# Reshaping a nanobody's interface with a DUF861 protein

The surface covered by this nanobody ran along a hydrophobic strand, around a proline-bearing bend, and across neighbouring strands that mixed aliphatic side chains with glutamates. It belonged to the target, a DUF861 domain-containing protein from Actinomycetota.

Target sequence: MPLTVAGITVTDPLGISLEVIGPKPNTLAGAPVESAHEIYAEGRLAIGVWEVTPGSFTTVKNGVSELMHFIAGSGTIVGNDGTTTLIAPGVVLITPDGWSGTWHVSETVRKVYAIVATG

Starting nanobody: QVQLVESGGGLVQAGGSLRLSCAASGATLSNFIMTWFRQAPGKEREFVAAVRWSSGSTTYLPSVKGRFTISRDNAKNTVYLQMSSLKPEDTAVYYCGGRDTPSLLALLKSVYWGQGTQVTVSS

Here is the predicted structure of the unmutated complex.
């Protein structure tokens, strides 16, 4: 019979303490600072809670895809394909490998994320 | 091993100046963003200033802009925070931080912190 493994429950993703990482690379405006708490990081998969403070910055997905579930904050994400995502609690954005775009954060954004290596 | 060692903290009167130093060892900093954060008792760690090592590009907390200057010295592998016009609200432990090019699969593995240096500004 196969062994079972423990599931992981985070009951308060809005309230979990995050560790400061530092300023966002490729900042366009303001001084956005990111923080995170890694929940699960094995092999090709990383899952956690993340925050960024107000400002604007560019991002690129290179060798990874990401699922983002926004749980707090506000702003916009403009893909280089021209599409715009409004950041609000409850919104899910998936950025496949090769995606690039710009974030404009108005109020500190918190998300639950899952990142998968695709290379 | 990357090590960051802060120095230069102390007690200073309001309106005074201090220069903090952060000596880095164990890595080439060419891809790093080097930072100063501060933490006052009972408060969360607060961003103060950053410099991108490669370009010299800087960013500041608005409340310290014009009073604090972050700089780097390639030859000494050292980051400085020149603080002037100090106020009692600048009292905190100041931490030097560094982040190398982040891996999205391991965001925290590329982040390094010093032990901190106390700055106390008396009225």
């Amino acid at each position: 019979m196969p062994l079972t493994v423990a599931g992981i429950t985070v009951t308060d993703p809005l309230g979990i303490s995050l560790e400061v990482i530092g300023p966002k690379p490729n900042t366009l405006a303001g001084a956005p600072v990111e923080s995170a708490h890694e929940i699960y990081a094995e092999g090709r998969l990383a899952i956690g809670v993340w925050e960024v403070t107000p400002g604007s910055f560019t991002t690129v997905k290179n060798g990874v895809s990401e699922l983002m579930h926004f749980i707090a904050g506000s702003g916009t994400i403009v893909g280089n394909d021209g599409t715009t995502t409004l950041i609000a609690p409850g919104v899910v954005l998936i950025t496949p490998d090769g995606w690039s775009g710009t974030w404009h954060v108005s109020e500190t954004v918190r998300k639950v994320y899952a990142i998968v290596a695709t290379g | 091993q990357v090590q960051l060692v802060e120095s230069g903290g102390g007690l200073v009167q309001a309106g005074g100046s201090l220069r903090l130093s952060c000596a880095a060892s164990g890595a080439t900093l060419s891809n790093f963003i080097m930072t100063w954060f501060r933490q006052a008792p009972g408060k969360e760690r607060e961003f103060v200033a950053a410099v991108r090592w490669s370009s010299g590009s800087t960013t500041y907390l608005p409340s310290v802009k014009g009073r604090f200057t972050i700089s780097r010295d390639n030859a000494k592998n050292t980051v400085y925070l020149q603080m002037s016009s100090l106020k009692p609200e600048d009292t905190a432990v100041y931490y030097c931080g560094g982040r190398d090019t982040p891996s999205l699969l391991a965001l925290l593995k590329s982040v390094y912190w010093g032990q901190g240096t106390q700055v106390t500004v008396s009225s």

All structures and outcomes came from comparing predicted complexes, and none was measured. Each trial was built on and judged against the parent, the best design so far. Numbering is sequential along each chain and follows no antibody scheme.

## Trial 1: L105->T/L108->E

L105->T/L108->E, in CDR3, was expected to hurt badly. In the parent, L105 lay against target L45 and I115, and L108 against target E19 and I21. The variant could not be placed reliably, perhaps because it lost nonpolar surface and brought an acid near target E19.

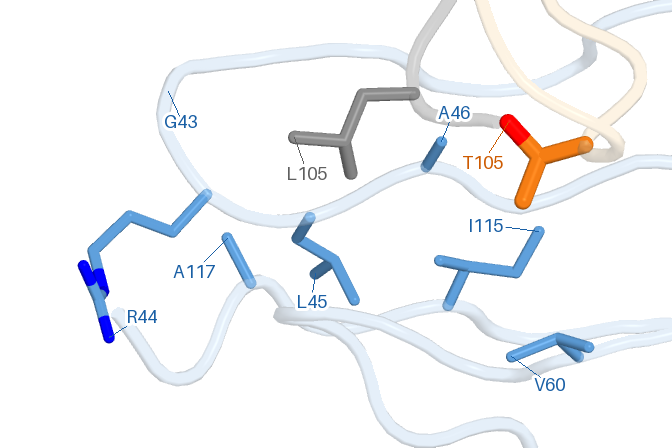
L105->T overlaid on the parent's pose near target L45 and I115, with the old side chain gray, the new one orange and target residues blue. Here and below, any dashes link polar atoms that lie close in one sampled model; the description keeps to bonds found in a majority of the models.

## Trial 2: R99->L/V111->R

The CDR3 pair R99->L/V111->R was expected to hurt severely. Both original residues touched target I21, and binder R99 also formed a salt bridge with target E34 and a hydrogen bond to the target's P23 backbone. Leucine can form neither bond, which may partly explain why no dependable complex emerged.

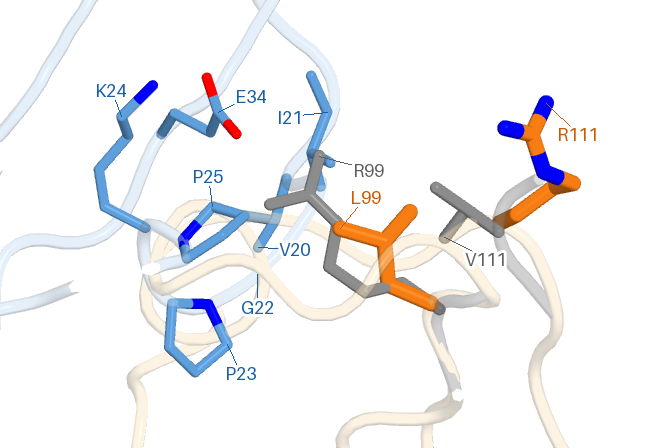
R99->L/V111->R overlaid on the parent's pose near target I21, P23 and E34.

## Trial 3: L105->F/L108->D

L105->F/L108->D was expected to hurt greatly, and its position on the target was uncertain. Phenylalanine may have been too bulky beside target L45 and I115, or aspartate poorly suited to target E19 and I21.

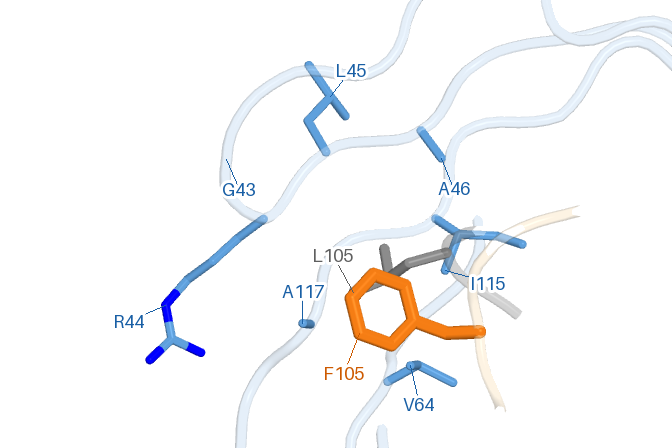
L105->F beside target L45, V64 and I115.

## Trial 4: R99->S

On its own, R99->S was expected to hurt sharply. No trustworthy arrangement was found, but this single replacement showed that the arginine mattered. Short, neutral serine presumably could not replace its reach toward target P23 or its charge beside target E34.

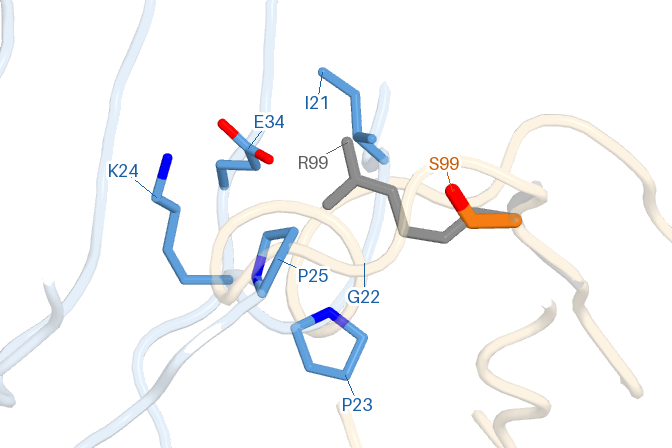
R99->S overlaid on the parent's pose near target P23 and E34.

## Trial 5: A50->L

In CDR2, A50->L was expected to hurt considerably. The alanine only grazed target P23, and the leucine variant had no reliable placement. There may have been too little room for a larger side chain.

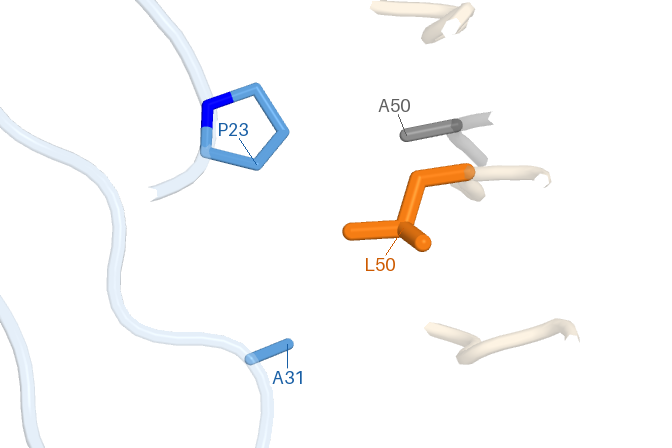
A50->L beside target P23 and A31.

## Trial 6: R52->W/L104->I

R52->W/L104->I was expected to help, and the variant became the parent. In CDR2, R52 had merely brushed target P25 and N26, whereas W52 rested on target P23 and P25 and hydrogen-bonded to the latter's backbone. In CDR3, I104 kept the leucine's contacts with target V64 and I115 but lost target K61. Aromatic rings sit well against prolines, making tryptophan a plausible contributor, although neither replacement was tested alone.

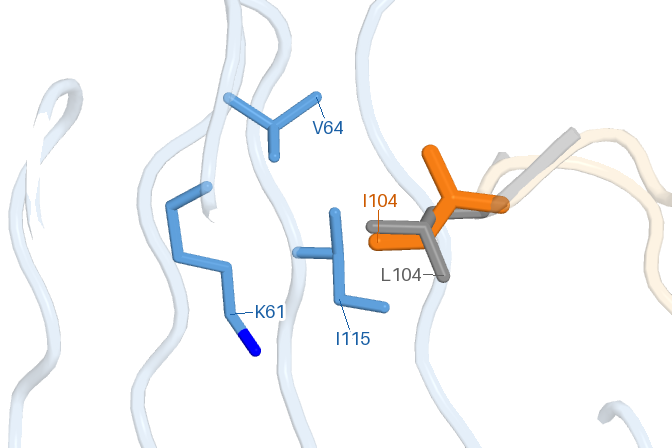
L104->I beside target K61, V64 and I115.

## Trial 7: T59->E/L108->I

Together, T59->E/L108->I were expected to hurt substantially. In CDR2, T59 had skimmed target G30 and A31, and E59 kept only the glancing contact with the glycine. Binder I108 lay on target A36 and E38 instead of E19 and I21, suggesting that side-chain shape mattered even when hydrophobicity was preserved.

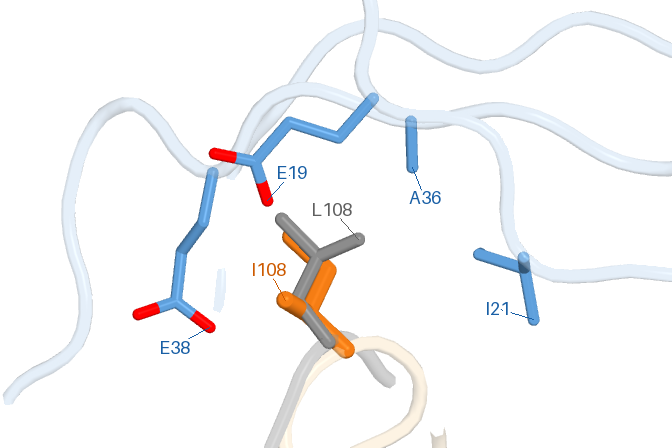
L108->I among target E19, I21, A36 and E38.

## Trial 8: W52->Y/L107->I

W52->Y/L107->I was expected to hurt markedly. Tyrosine hydrogen-bonded to the backbone of target K24 instead of P25 and gave up tryptophan's packing against both prolines, a possible cause. In CDR3, I107 touched target I21 as leucine had. New contacts from binder A50, T101 and L108, to target P23, P25 and H37 respectively, did not compensate.

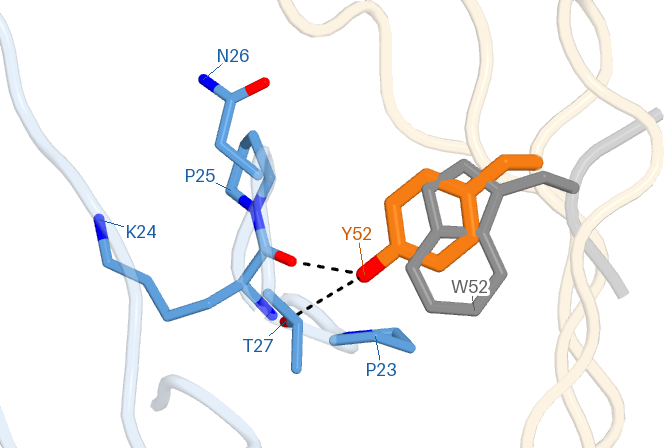
W52->Y beside target P23, K24 and P25.

## Trial 9: T35->A/L108->E

The combination T35->A/L108->E was expected to hurt heavily and yielded no credible complex. Alanine may have weakened the contact between CDR1's T35 and target P23, while glutamate again risked repulsion from target E19.

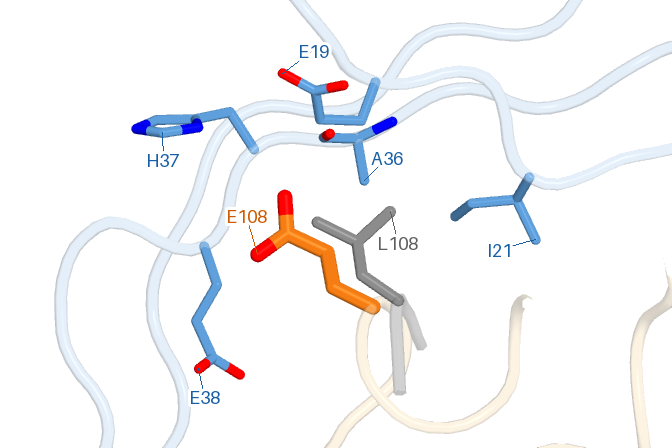
L108->E near target E19, I21 and E38.

## Trial 10: L105->R/A106->R

In CDR3, L105->R/A106->R was expected to help, so both were carried forward. Binder R105 retained leucine's contact with target I115, lay along target R44, and hydrogen-bonded to the backbone of target G43 and L45. Where A106 had scarcely reached target E38, R106 formed a salt bridge with it and also met target A41, a plausible gain from matched charges. Binder T101 picked up target P25, while binder I104 lost target I115.

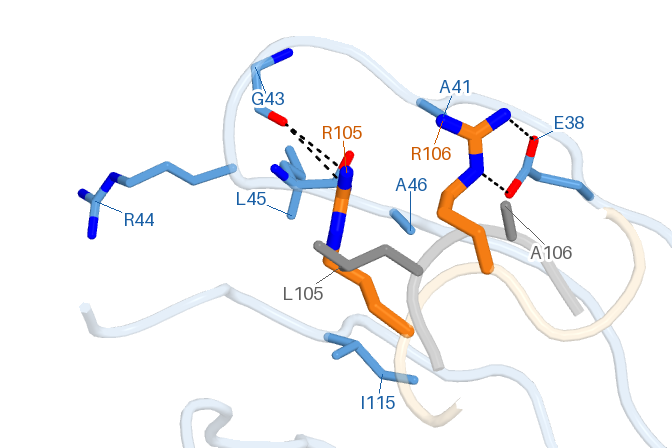
L105->R/A106->R beside target E38, A41, G43, R44 and L45.

## Trial 11: I33->F/R105->M

I33->F/R105->M was expected to hurt a great deal. Binder M105 traded arginine's hydrogen bonds for broad contact with target R44, L45, A46, V64, I115 and A117. In CDR1, however, F33 kept target P25 but lost P23, and binder W52 lost both its contact with that proline and its hydrogen bond. Binder R99 also left target P25. The larger ring may have disrupted the fit around the prolines, though its effect was not isolated.

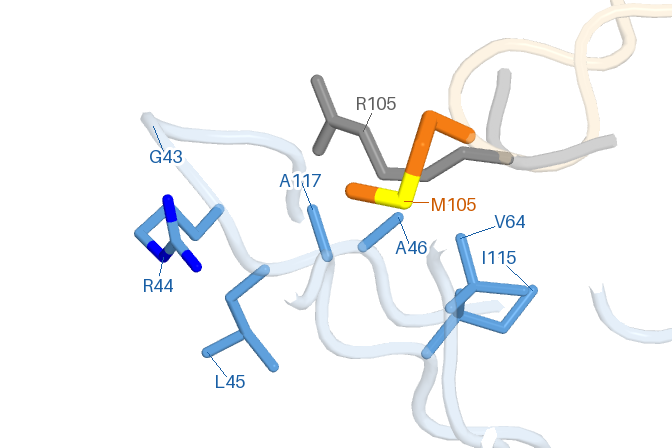
R105->M among target R44, L45, V64 and I115.

## Trial 12: I33->G/V111->A

Shortening two side chains with I33->G/V111->A was expected to hurt severely. The binding arrangement was left unresolved, possibly because the smaller residues could not cover target P23 and P25, as I33 had, or target I21, as V111 had.

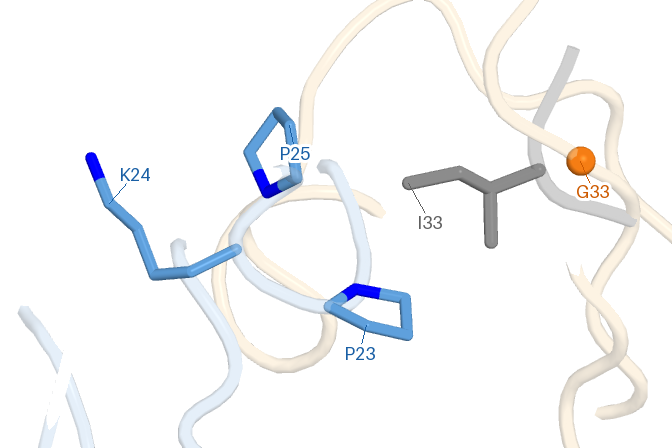
I33->G overlaid on the parent's pose near target P23 and P25.

## Trial 13: T35->A/V111->R

T35->A/V111->R was expected to hurt badly, and no reliable complex was obtained. Alanine offered target P23 less surface than threonine, and arginine put a long, charged chain where valine had met target I21. Either could have been responsible.

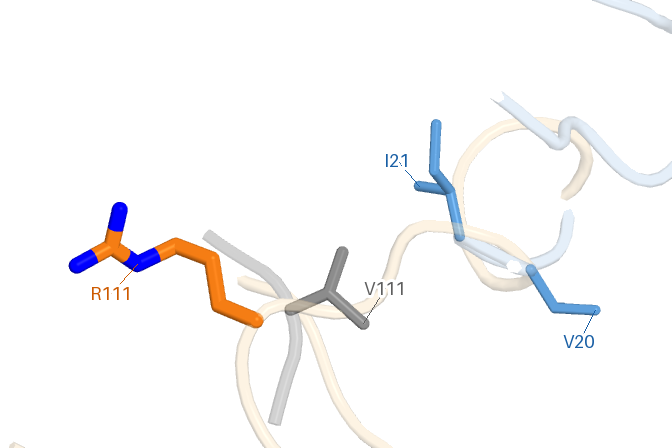
V111->R overlaid on the parent's pose near target V20 and I21.

## Trial 14: T59->S/L108->V

The pair T59->S/L108->V was expected to hurt greatly. Serine kept threonine's faint contact with target G30 and A31. Valine stayed on target E19 but exchanged target I21 for A36, and binder R105 lost target I115. As with isoleucine, the shift suggested that leucine was better shaped to reach target I21.

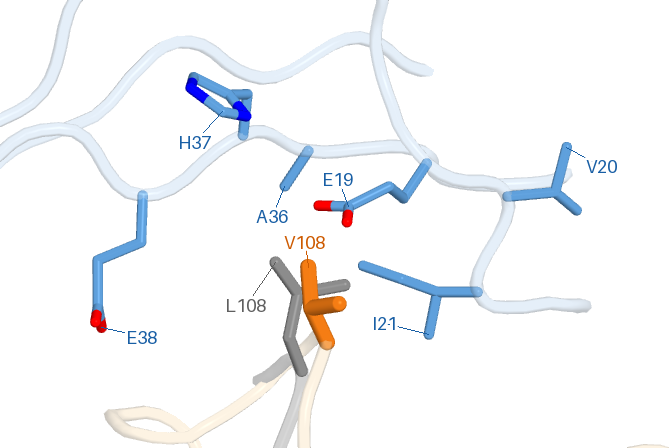
L108->V among target E19, I21 and A36.

## Trial 15: R105->L

Reverting with R105->L was expected to help, giving a new parent. Leucine gave up the backbone hydrogen bonds but kept target R44 and I115 and nestled against target L45 and A46, so nonpolar packing apparently served better. Binder L107 moved from target I21 to Y113, and binder T101 left target P25. This design differed from the trial 6 variant only by A106->R, which marked that replacement as helpful in itself.

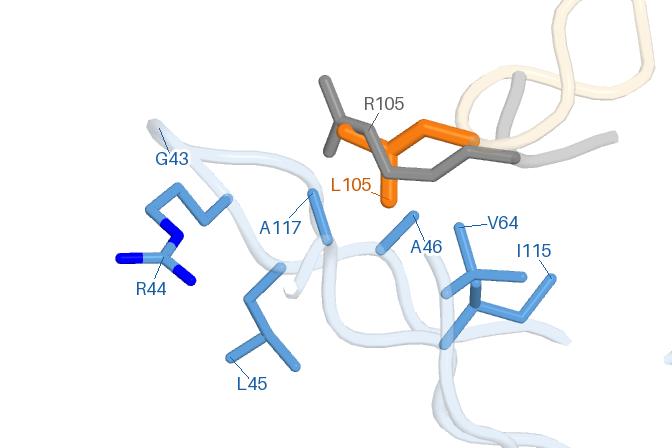
R105->L among target R44, L45, A46 and I115.

## Trial 16: A50->L

On this parent, A50->L was expected to hurt sharply. Leucine pressed against target P23, which alanine had only grazed, but binder I33 and W52 both lost that proline, and the tryptophan's hydrogen bond disappeared. Binder L107 regained target I21 without offsetting the loss. The added bulk seemed to displace useful neighbours.

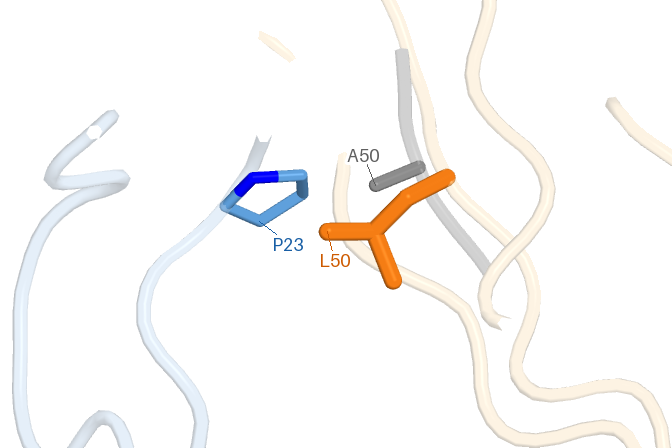
A50->L beside target P23.

## The resulting design: R52->W/L104->I/A106->R

The best design came from trial 15. Relative to the start, R52->W/L104->I/A106->R was expected to help greatly, and the interface was predicted with confidence.

Final nanobody: QVQLVESGGGLVQAGGSLRLSCAASGATLSNFIMTWFRQAPGKEREFVAAVWWSSGSTTYLPSVKGRFTISRDNAKNTVYLQMSSLKPEDTAVYYCGGRDTPSILRLLKSVYWGQGTQVTVSS

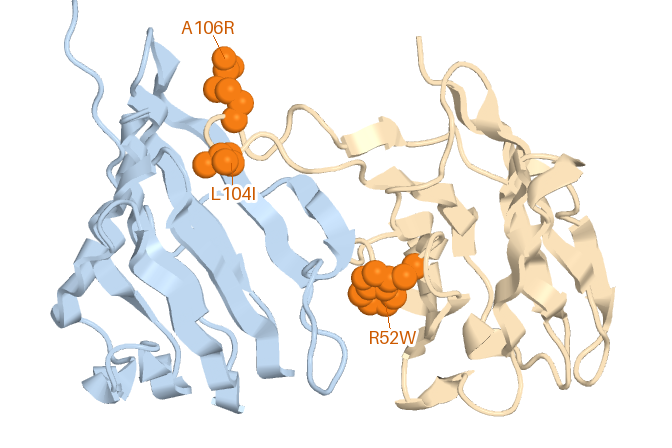
The whole final complex, with the target pale blue, the binder pale orange and the side chains from R52->W/L104->I/A106->R as orange spheres.

## What this target wants from a binder

The predictions favored a close fit around target P23 and P25, supplied by binder I33, T35, F47, P102 and a hydrogen-bonding tryptophan at 52, with a small alanine at 50. They also favored arginines at binder positions 99 and 106, paired with target E34 and E38.

The other favored contacts were largely hydrophobic. Binder I104 met target V64, binder L105 covered target L45 and I115, and binder L107 lay on target Y113. Binder L108 and V111 shared target I21, while framework F37 and W113 covered target V20.

The clearest replacements to avoid were R99->S and A50->L. The predictions also disfavored every variant that altered binder I33, T35, L108 or V111, or put tyrosine at 52, although those replacements always came in pairs and their separate costs remained uncertain.